Minibinder variants against a Bacteroidota mobilization protein

The target was a mobilization protein from Bacteroidota, or possibly one domain of it. Its binding site was a mostly helical surface in the C-terminal part of the sequence, where aromatic and aliphatic side chains lay among lysines and arginines.

Target sequence: MKKTKKIEFRVTHTEALIIKNKAEKVGCSVSEYIRNTALDYSLAYKLTPDEVEVYKLLNKYADNFRRISNLFKLGDTTGVKEHSIETANLIRTHLQKLL

Starting binder, 87 residues: SRLFRLIRKFLRVLDIWIMYVLRAMDAIDKIKAGDTSDKTINELIKQVKNVLKSNKEIIRLLRKMKRVVEFMIKEKKPSDEMPPEND

Co-folded model of the target and the binder:
């Protein structure tokens, strides 16, 4: 299909820099990055609020657990107890309200 | 639902994971206080292995929940894509 329509909008200078860097990182044009990102918004449009919340948090949760695991592997356990308790409580609170 | 069952399983593994973390930190605290006995060092090694193992299970369950959500999206699609031009 041919693309026959334009969509235009204004952004701040900082927003422009962020968008340009994200498009470059993926290896596509700014226009293609924005179009693909906006079209992927339909994913959240078709989910319940609970399903959207879980989907958004999954990568964040995985990153938290990777960081704690790395602290144990490196032997730098400063603050690990407190961070682990906070992480577990945050996740428990978020997931339990979905049930 | 399958998602709710996965969330419940994840919460049980999370409780086990935090237990292992606290045990490992207790052993570390004892070592810092001067207890460098083989018993304490072996307990630390054991609990760190348990933390790392349960961490892998947590990540596996997070990936599984993501796949379940993605499947639910496909079930809720309002219409099919247009068929390919050369069917």
């Amino acid at each position: 299909m041919k693309k026959t329509k334009k969509i235009e909008f204004r952004v701040t200078h900082t927003e422009a820099l962020i968008i340009k860097n994200k498009a470059e990182k993926v290896g596509c044009s700014v226009s293609e990055y924005i179009r693909n990102t906006a079209l992927d918004y339909s994913l959240a449009y078709k989910l319940t609020p609970d399903e959207v919340e879980v989907y958004k948090l999954l990568n964040k949760y995985a990153d938290n657990f990777r960081r704690i695991s790395n602290l144990f592997k490196l032997g730098d356990t400063t603050g690990v107890k407190e961070h682990s308790i906070e992480t577990a409580n945050l996740i428990r609170t978020h997931l339990q309200k979905l049930l | 639902s399958r998602l709710f069952r996965l969330i419940r399983k994840f919460l049980r593994v999370l409780d086990i994971w935090i237990m292992y973390v606290l045990r490992a930190m207790d052993a570390i605290d004892k070592i810092k206080a001067g207890d460098t006995s083989d018993k304490t060092i072996n307990e630390l090694i054991k609990q760190v292995k348990n933390v790392l193992k349960s961490n892998k299970e947590i990540i596996r369950l997070l990936r599984k929940m993501k796949r379940v959500v993605e499947f639910m999206i496909k079930e809720k699609k309002p219409s099919d894509e247009m068929p390919p031009e050369n069917d």

In the starting design, binder helix 1 ran along the target from Leu99, past Leu95 and Ile91, to Phe72 and Thr77. Helix 2 ran back from the target's Phe72, past Phe65 and Leu58, to Leu47. All structures and all effects on binding were computed rather than measured. Each design was made from, and compared with, the best one so far, called the baseline.

1. The prediction for M25V with L62W was unfavorable for binding. In the baseline, Met25 on helix 1 lay against the target's Phe72, Thr77, Val80 and Lys81, and Leu62 on helix 2 sat among its Leu58, Tyr61, Ala62 and Phe65. The variant could not be placed reliably on the target. Valine may have been too short for the first patch, or tryptophan too large for the second, but neither swap was tested alone. Both were dropped.

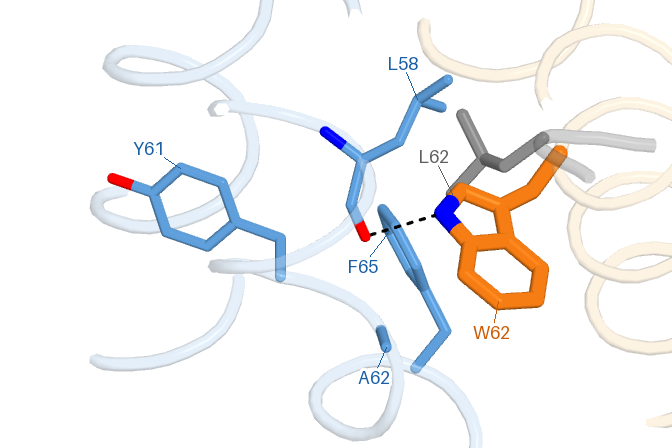
L62W with target Leu58, Tyr61, Ala62 and Phe65, showing the old side chain in gray, the new one in orange and the target's residues in blue. In every panel, a dashed line is a polar contact in that particular model; the text follows the consensus of the predictions, so the two can differ.

2. For V21I with I59L, predicted binding was flat. The binder's Ile21 kept valine's contact with target Phe72 and also reached Val80 and Ser84. Its Leu59 rested on target Ala62 and Arg66, where isoleucine had only grazed Arg66. The pose shifted, and binder Arg63 was no longer near the like charge of Arg66. These apparent gains brought no net benefit, and the baseline stood.

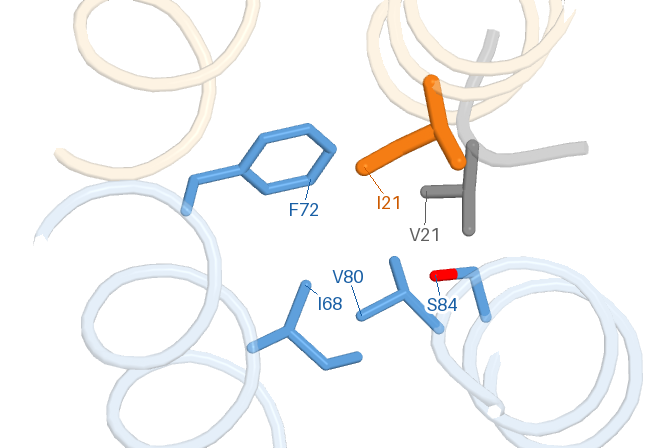
V21I with target Ile68, Phe72, Val80 and Ser84.

3. F4Y with A24L was modelled as unfavorable for binding. Toward opposite ends of helix 1, Phe4 had touched target Leu99 and Ala24 had touched target Phe72. No dependable model of the new complex emerged, so crowding of Phe72 by leucine and a poor fit for tyrosine both remained possible causes. Neither swap was kept.

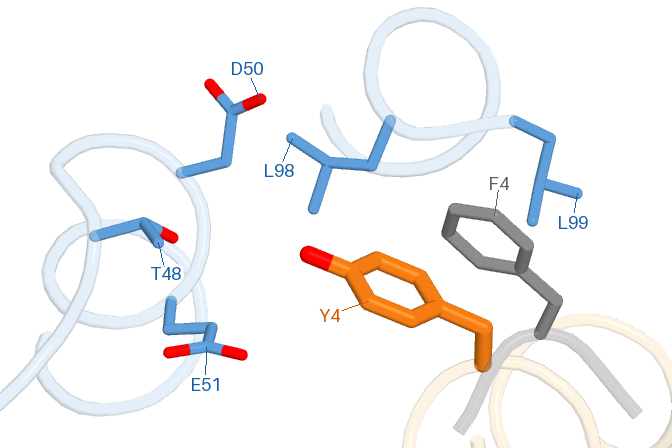
F4Y with target Thr48, Asp50, Glu51, Leu98 and Leu99.

4. The computed effect of L11E with I18F on binding was unfavorable. On helix 1, Leu11 had lain against target Arg92 and Leu95, and Ile18 against target Ser84 and Ile85. The swaps put a charge and a bulky ring into this aliphatic stripe, but the variant's placement was too uncertain to show what either did. The baseline was unchanged.

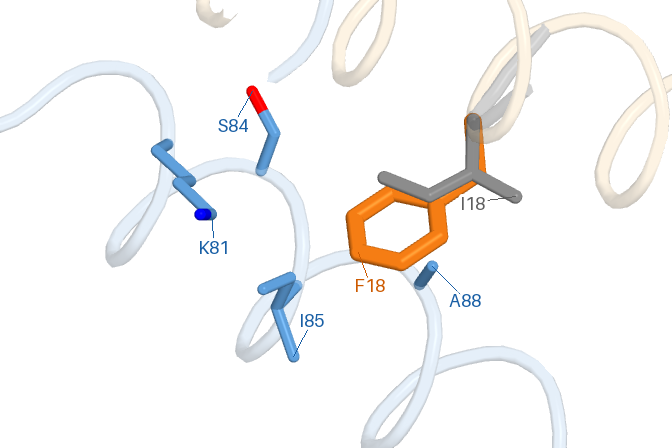
I18F with target Lys81, Ser84, Ile85 and Ala88, the variant overlaid on the earlier design's pose.

5. The call for K66D was no change in predicted binding. Lys66 on helix 2 had leaned on target Tyr55 and Leu58, which the shorter aspartate hardly reached. Since both the reduced packing and the reversed charge were tolerated, the lysine probably contributed little. The swap was not carried forward.

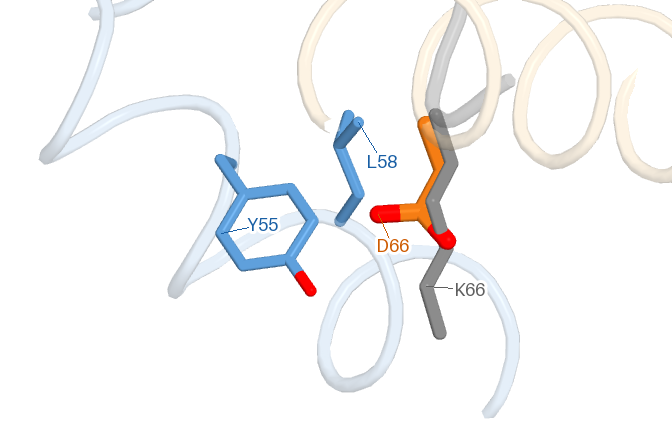
K66D with target Tyr55 and Leu58, the old binder overlaid on the new pose.

6. L52Q was predicted to be neutral for binding. Leu52 on helix 2 had contacted target Ser69 and Lys73, whereas glutamine only brushed Lys73. Farther along, binder Ile73 gained target Tyr55, and binder Val69 lost target Leu47. Leucine's partners were polar, so it may have had little hydrophobic burial to lose. The baseline stood.

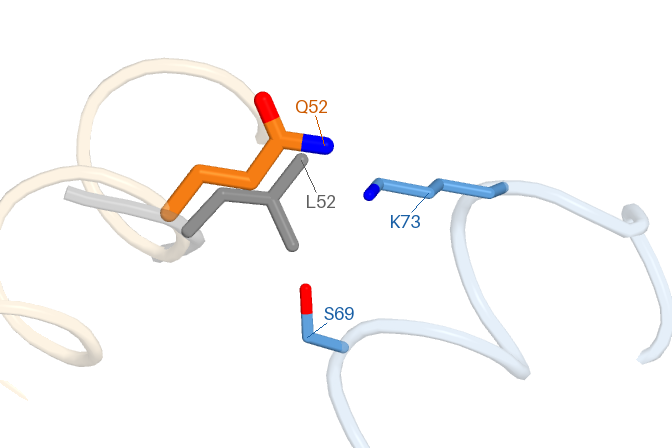
L52Q with target Ser69 and Lys73, the old binder overlaid on the new pose.

7. The prediction for F4Q put its effect on binding as strongly favorable. Near the start of helix 1, Gln4 kept phenylalanine's contact with target Leu99 and added a hydrogen bond to the backbone of target Leu98. Binder Leu22 lost touch with target Ile85. The gain may have come from removing a bulky ring beside the target's C-terminus, and need not have depended on the new bond. This design became the baseline.

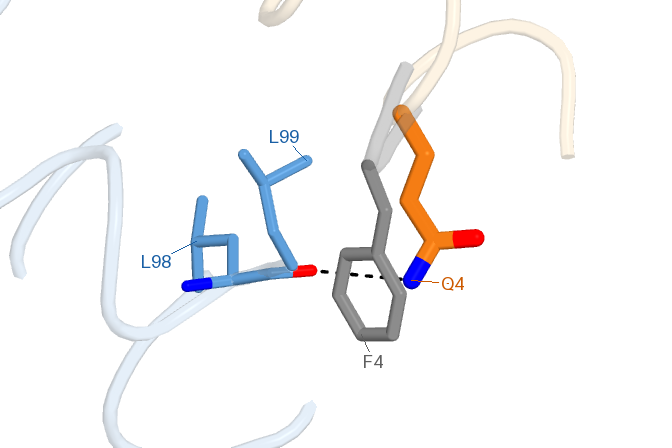
F4Q with target Leu98 and Leu99.

8. With I18L and V69F, predicted binding was up. On helix 2, Val69 had reached target Leu47 and Tyr55, while Phe69 also met Glu51, Val54 and Leu58. On helix 1, Leu18 kept isoleucine's target partners, Ser84 and Ile85. Among other adjustments, binder Leu22 regained target Ile85 and binder Lys66 lost target Tyr55. The ring plausibly filled a largely hydrophobic patch better than valine, although the two swaps were not separated. Both entered the baseline.

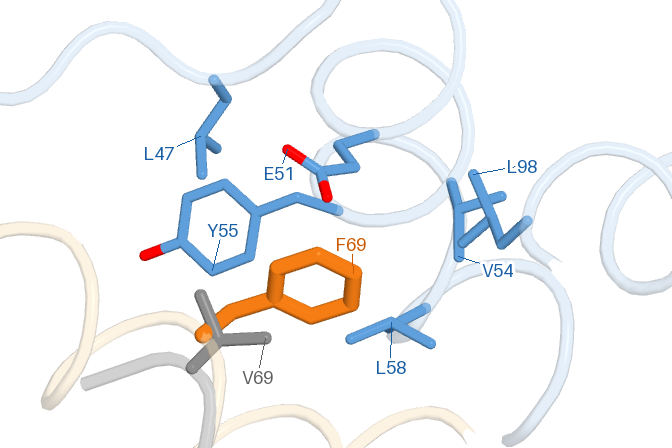
V69F with target Leu47, Glu51, Val54, Tyr55, Leu58 and Leu98.

9. L11A, L14F and I73V together were modelled as strongly unfavorable for binding. Binder Ala11 lost leucine's hold on target Arg92 and Leu95. Binder Leu14 had touched target Phe65 and Ala88, but Phe14 lay against Ala88, Ile91 and Arg92. On helix 2, Val73 traded target Leu47 and Tyr55 for Leu43 and Lys46. Disturbed packing near Phe65 was one plausible cause, though no single swap could be blamed. All were dropped.

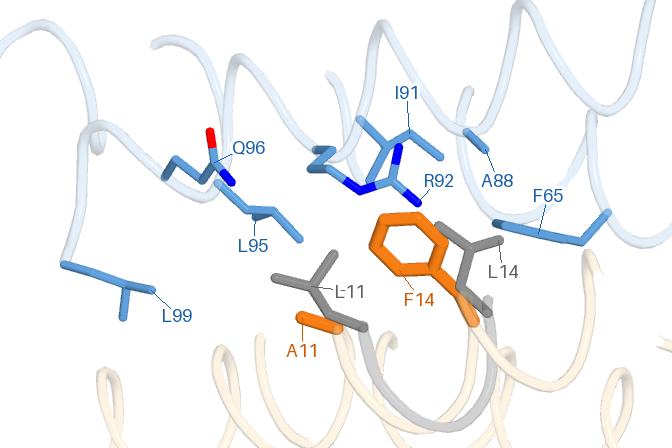
L14F and L11A with target Phe65, Ala88, Ile91, Arg92, Leu95, Gln96 and Leu99.

10. The computed effect of K66Q with I73M on binding was negligible. Binder Gln66 stayed against target Leu58 but lacked the hydrogen bond that lysine made to target Asn59 in this baseline. Binder Met73 covered target Leu47 and Tyr55 as isoleucine had, suggesting that either hydrophobic side chain could serve. Neither swap was kept.

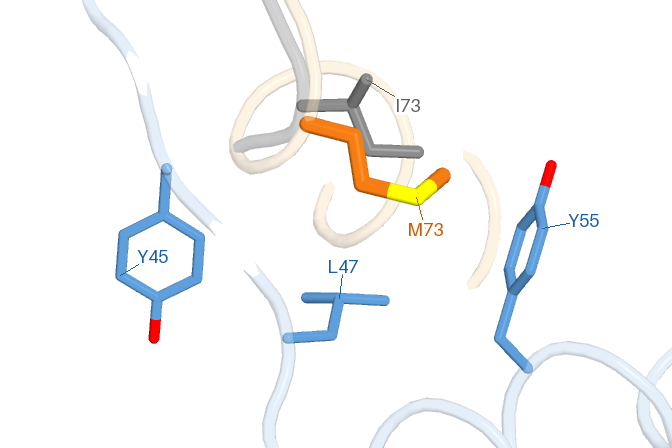
I73M with target Tyr45, Leu47 and Tyr55, the old binder overlaid on the new pose.

11. For L52S, predicted binding was flat. The small serine gave up leucine's contacts with target Ser69 and Lys73 and found no lasting partner, while binder Ile59 lost target Arg66. As with glutamine in design 6, the packing at position 52 appeared dispensable. The baseline stood.

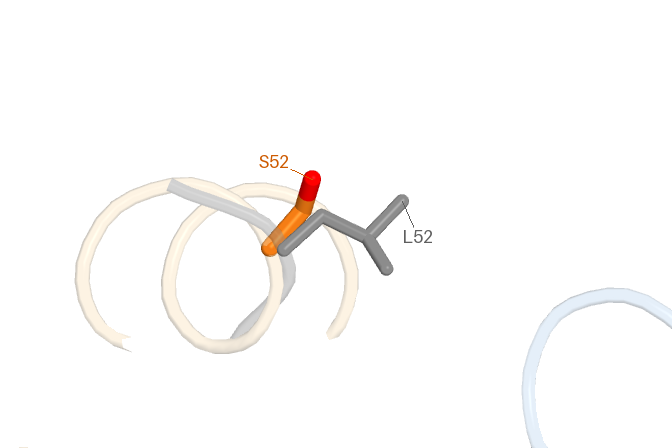
L52S, the old binder overlaid on the new pose, with no target residue near enough to draw.

12. R63W with K66T was predicted to be neutral for binding. Tryptophan removed the binder's positive charge beside target Arg66 but made only glancing contact with that residue. Binder Thr66 lost the hydrogen bond to target Asn59 and just skimmed Tyr55 and Leu58. Either the repulsion between the arginines was minor or the swaps offset each other. Neither was carried forward.

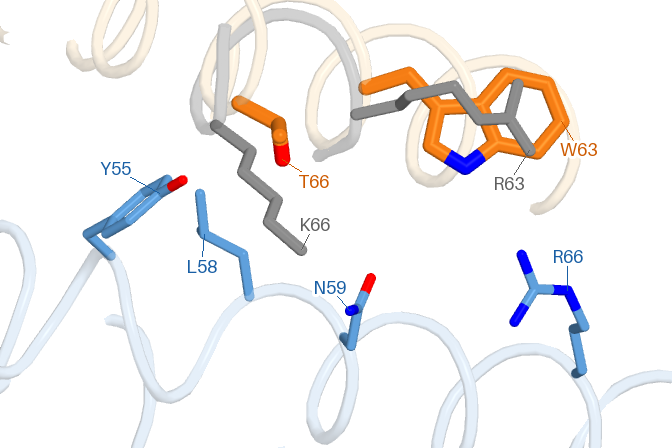
K66T and R63W with target Tyr55, Leu58, Asn59 and Arg66.

13. The prediction for L11E alone showed essentially no effect on binding. Glutamate exchanged leucine's packing against target Arg92 and Leu95 for a hydrogen bond to target Gln96, and binder Phe10 gained target Phe65. The new contacts may have compensated for the old. This cast suspicion on I18F in design 4, although the baseline had changed in between. Leu11 was retained.

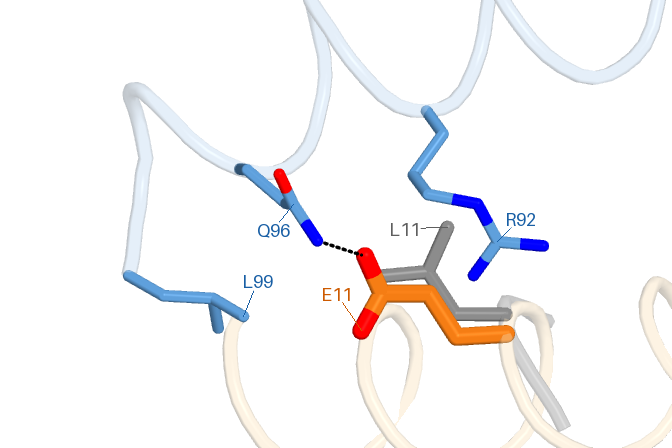
L11E with target Arg92, Gln96 and Leu99, the old binder overlaid on the new pose.

14. With V21W, predicted binding was sharply down. Val21 on helix 1 had touched only target Phe72, and tryptophan added Ile68, Val80 and Ser84. On helix 2, however, Val51 lost target Phe72 and Leu62 lost target Phe65. The large indole probably kept that helix from seating on the two rings, at a position where the smaller isoleucine had been tolerated. The swap was dropped.

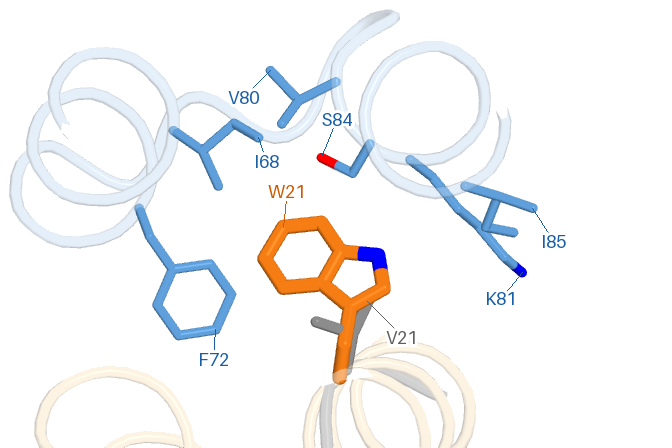
V21W with target Ile68, Phe72, Val80, Lys81, Ser84 and Ile85, the old binder overlaid on the new pose.

15. Q4I was modelled as neutral for binding. Isoleucine still touched target Leu99 but could not form glutamine's hydrogen bond to the Leu98 backbone, and binder Arg8 lost its contact with Leu99. The bond therefore seemed inessential, and the gain in design 7 more likely reflected removal of the aromatic ring. Gln4 stayed in the baseline.

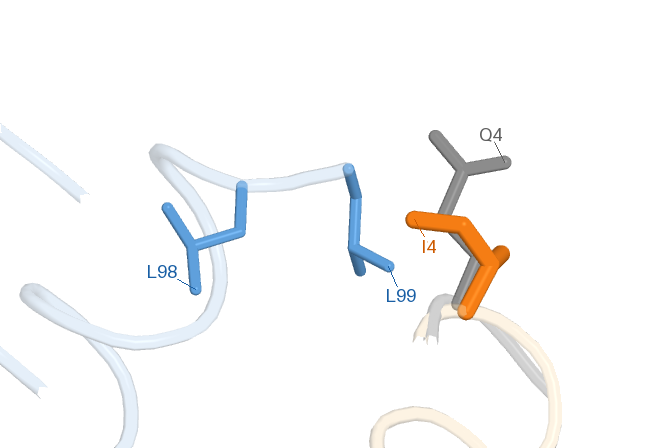
Q4I with target Leu98 and Leu99, the old binder overlaid on the new pose.

16. The computed effect of V51I with K66Y on binding was negligible. Binder Ile51 met target Phe72 as valine had. Binder Tyr66 lay against target Tyr55 as well as Leu58 but lost the bond to Asn59, and binder Phe10 gained target Phe65. The extra bulk on helix 2 seemed to fit without helping, and the baseline stood.

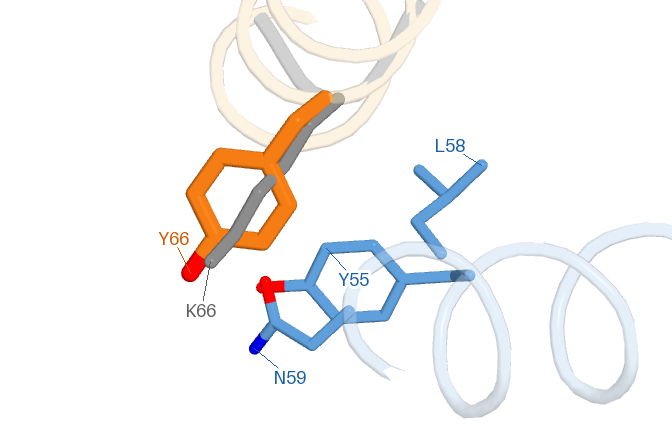
K66Y with target Tyr55, Leu58 and Asn59.

17. The call for R8Y was no change in predicted binding. Arginine and tyrosine at this helix 1 position both rested on target Leu99. That contact at the edge of the site apparently needed no positive charge and gained nothing from a ring. The swap was not kept.

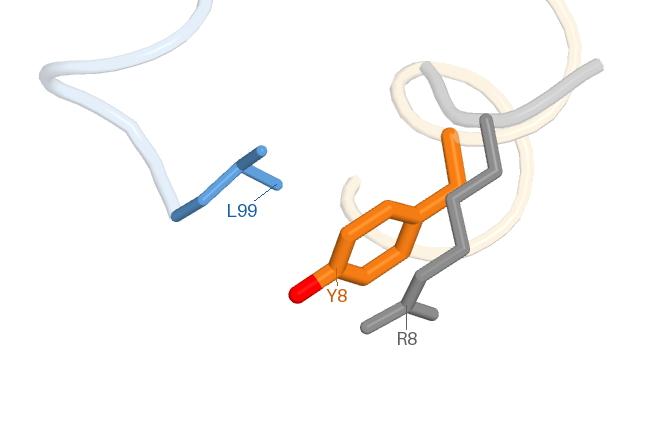
R8Y with target Leu99.

18. N55A, I58L and K76G together were predicted to be favorable for binding. On helix 2, Ala55 lost asparagine's hydrogen bond to the backbone of target Phe65 and most of its packing against Phe65 and Ser69, while binder Leu58 stayed on Phe65. In the loop beyond, Lys76 had leaned on target Tyr45, and Gly76 instead formed a hydrogen bond with it, backbone to backbone. The binder's Pro78, Phe10 and Ile59 gained target Tyr45, Phe65 and Ala62, respectively. Glycine's flexibility may have let the loop settle, but no swap was isolated. All three were kept.

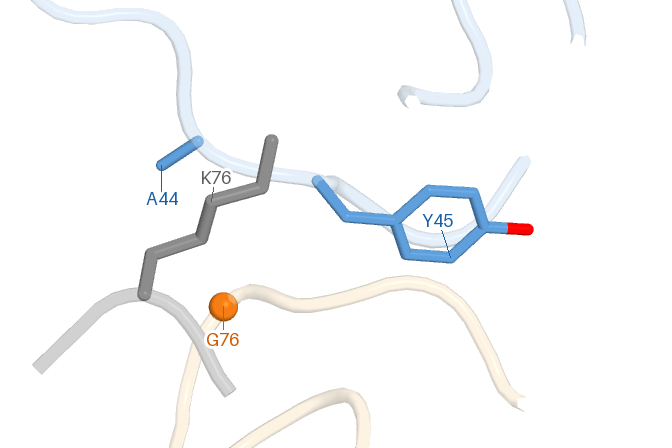
K76G with target Ala44 and Tyr45, the old binder overlaid on the new pose.

Design 18 was the best overall and was predicted to bind far better than the starting design. It carried F4Q, I18L, N55A, I58L, V69F and K76G.

Final binder sequence: SRLQRLIRKFLRVLDIWLMYVLRAMDAIDKIKAGDTSDKTINELIKQVKNVLKSAKELIRLLRKMKRVFEFMIKEGKPSDEMPPEND

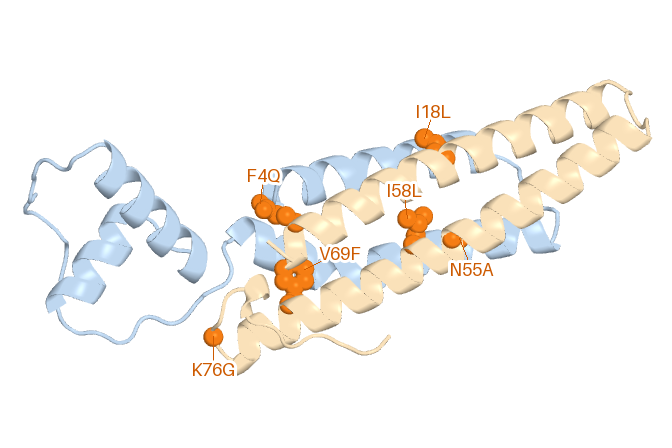
The whole final complex, with the target in pale blue, the binder in pale orange and the side chains that differ from the start as orange spheres.

The predictions favored a binder with a closely fitted hydrophobic face over the target's Phe65 and Phe72. Binder Phe10, Leu14, Trp17, Leu58, Ile59 and Leu62 surrounded the first ring, and Val21, Ala24, Met25, Val48 and Val51 surrounded the second. Binder Ile7 covered target Leu95, Leu98 and Leu99, and binder Asp15 formed a salt bridge with target Arg92. Several of these positions were never varied, so their importance was inferred from contacts alone.

Around that core, the clearest preference was for a nonaromatic residue, glutamine or isoleucine, at binder position 4. Phenylalanine at 69, facing the target's Leu47 and Tyr55 patch, was favored together with leucine at 18. Glycine at 76, beside target Tyr45, was favored together with alanine at 55 and leucine at 58. Binder positions 8, 52, 63 and 66 accepted quite different side chains, and position 11 accepted glutamate.

The main thing the predictions argued against was large added bulk in the core, most clearly tryptophan at binder position 21. Designs with larger residues at 14, 18, 24 or 62 also fared worse, though each carried other swaps. The favored binder kept small or medium aliphatic side chains at these positions, with both helices resting on the target's two phenylalanines.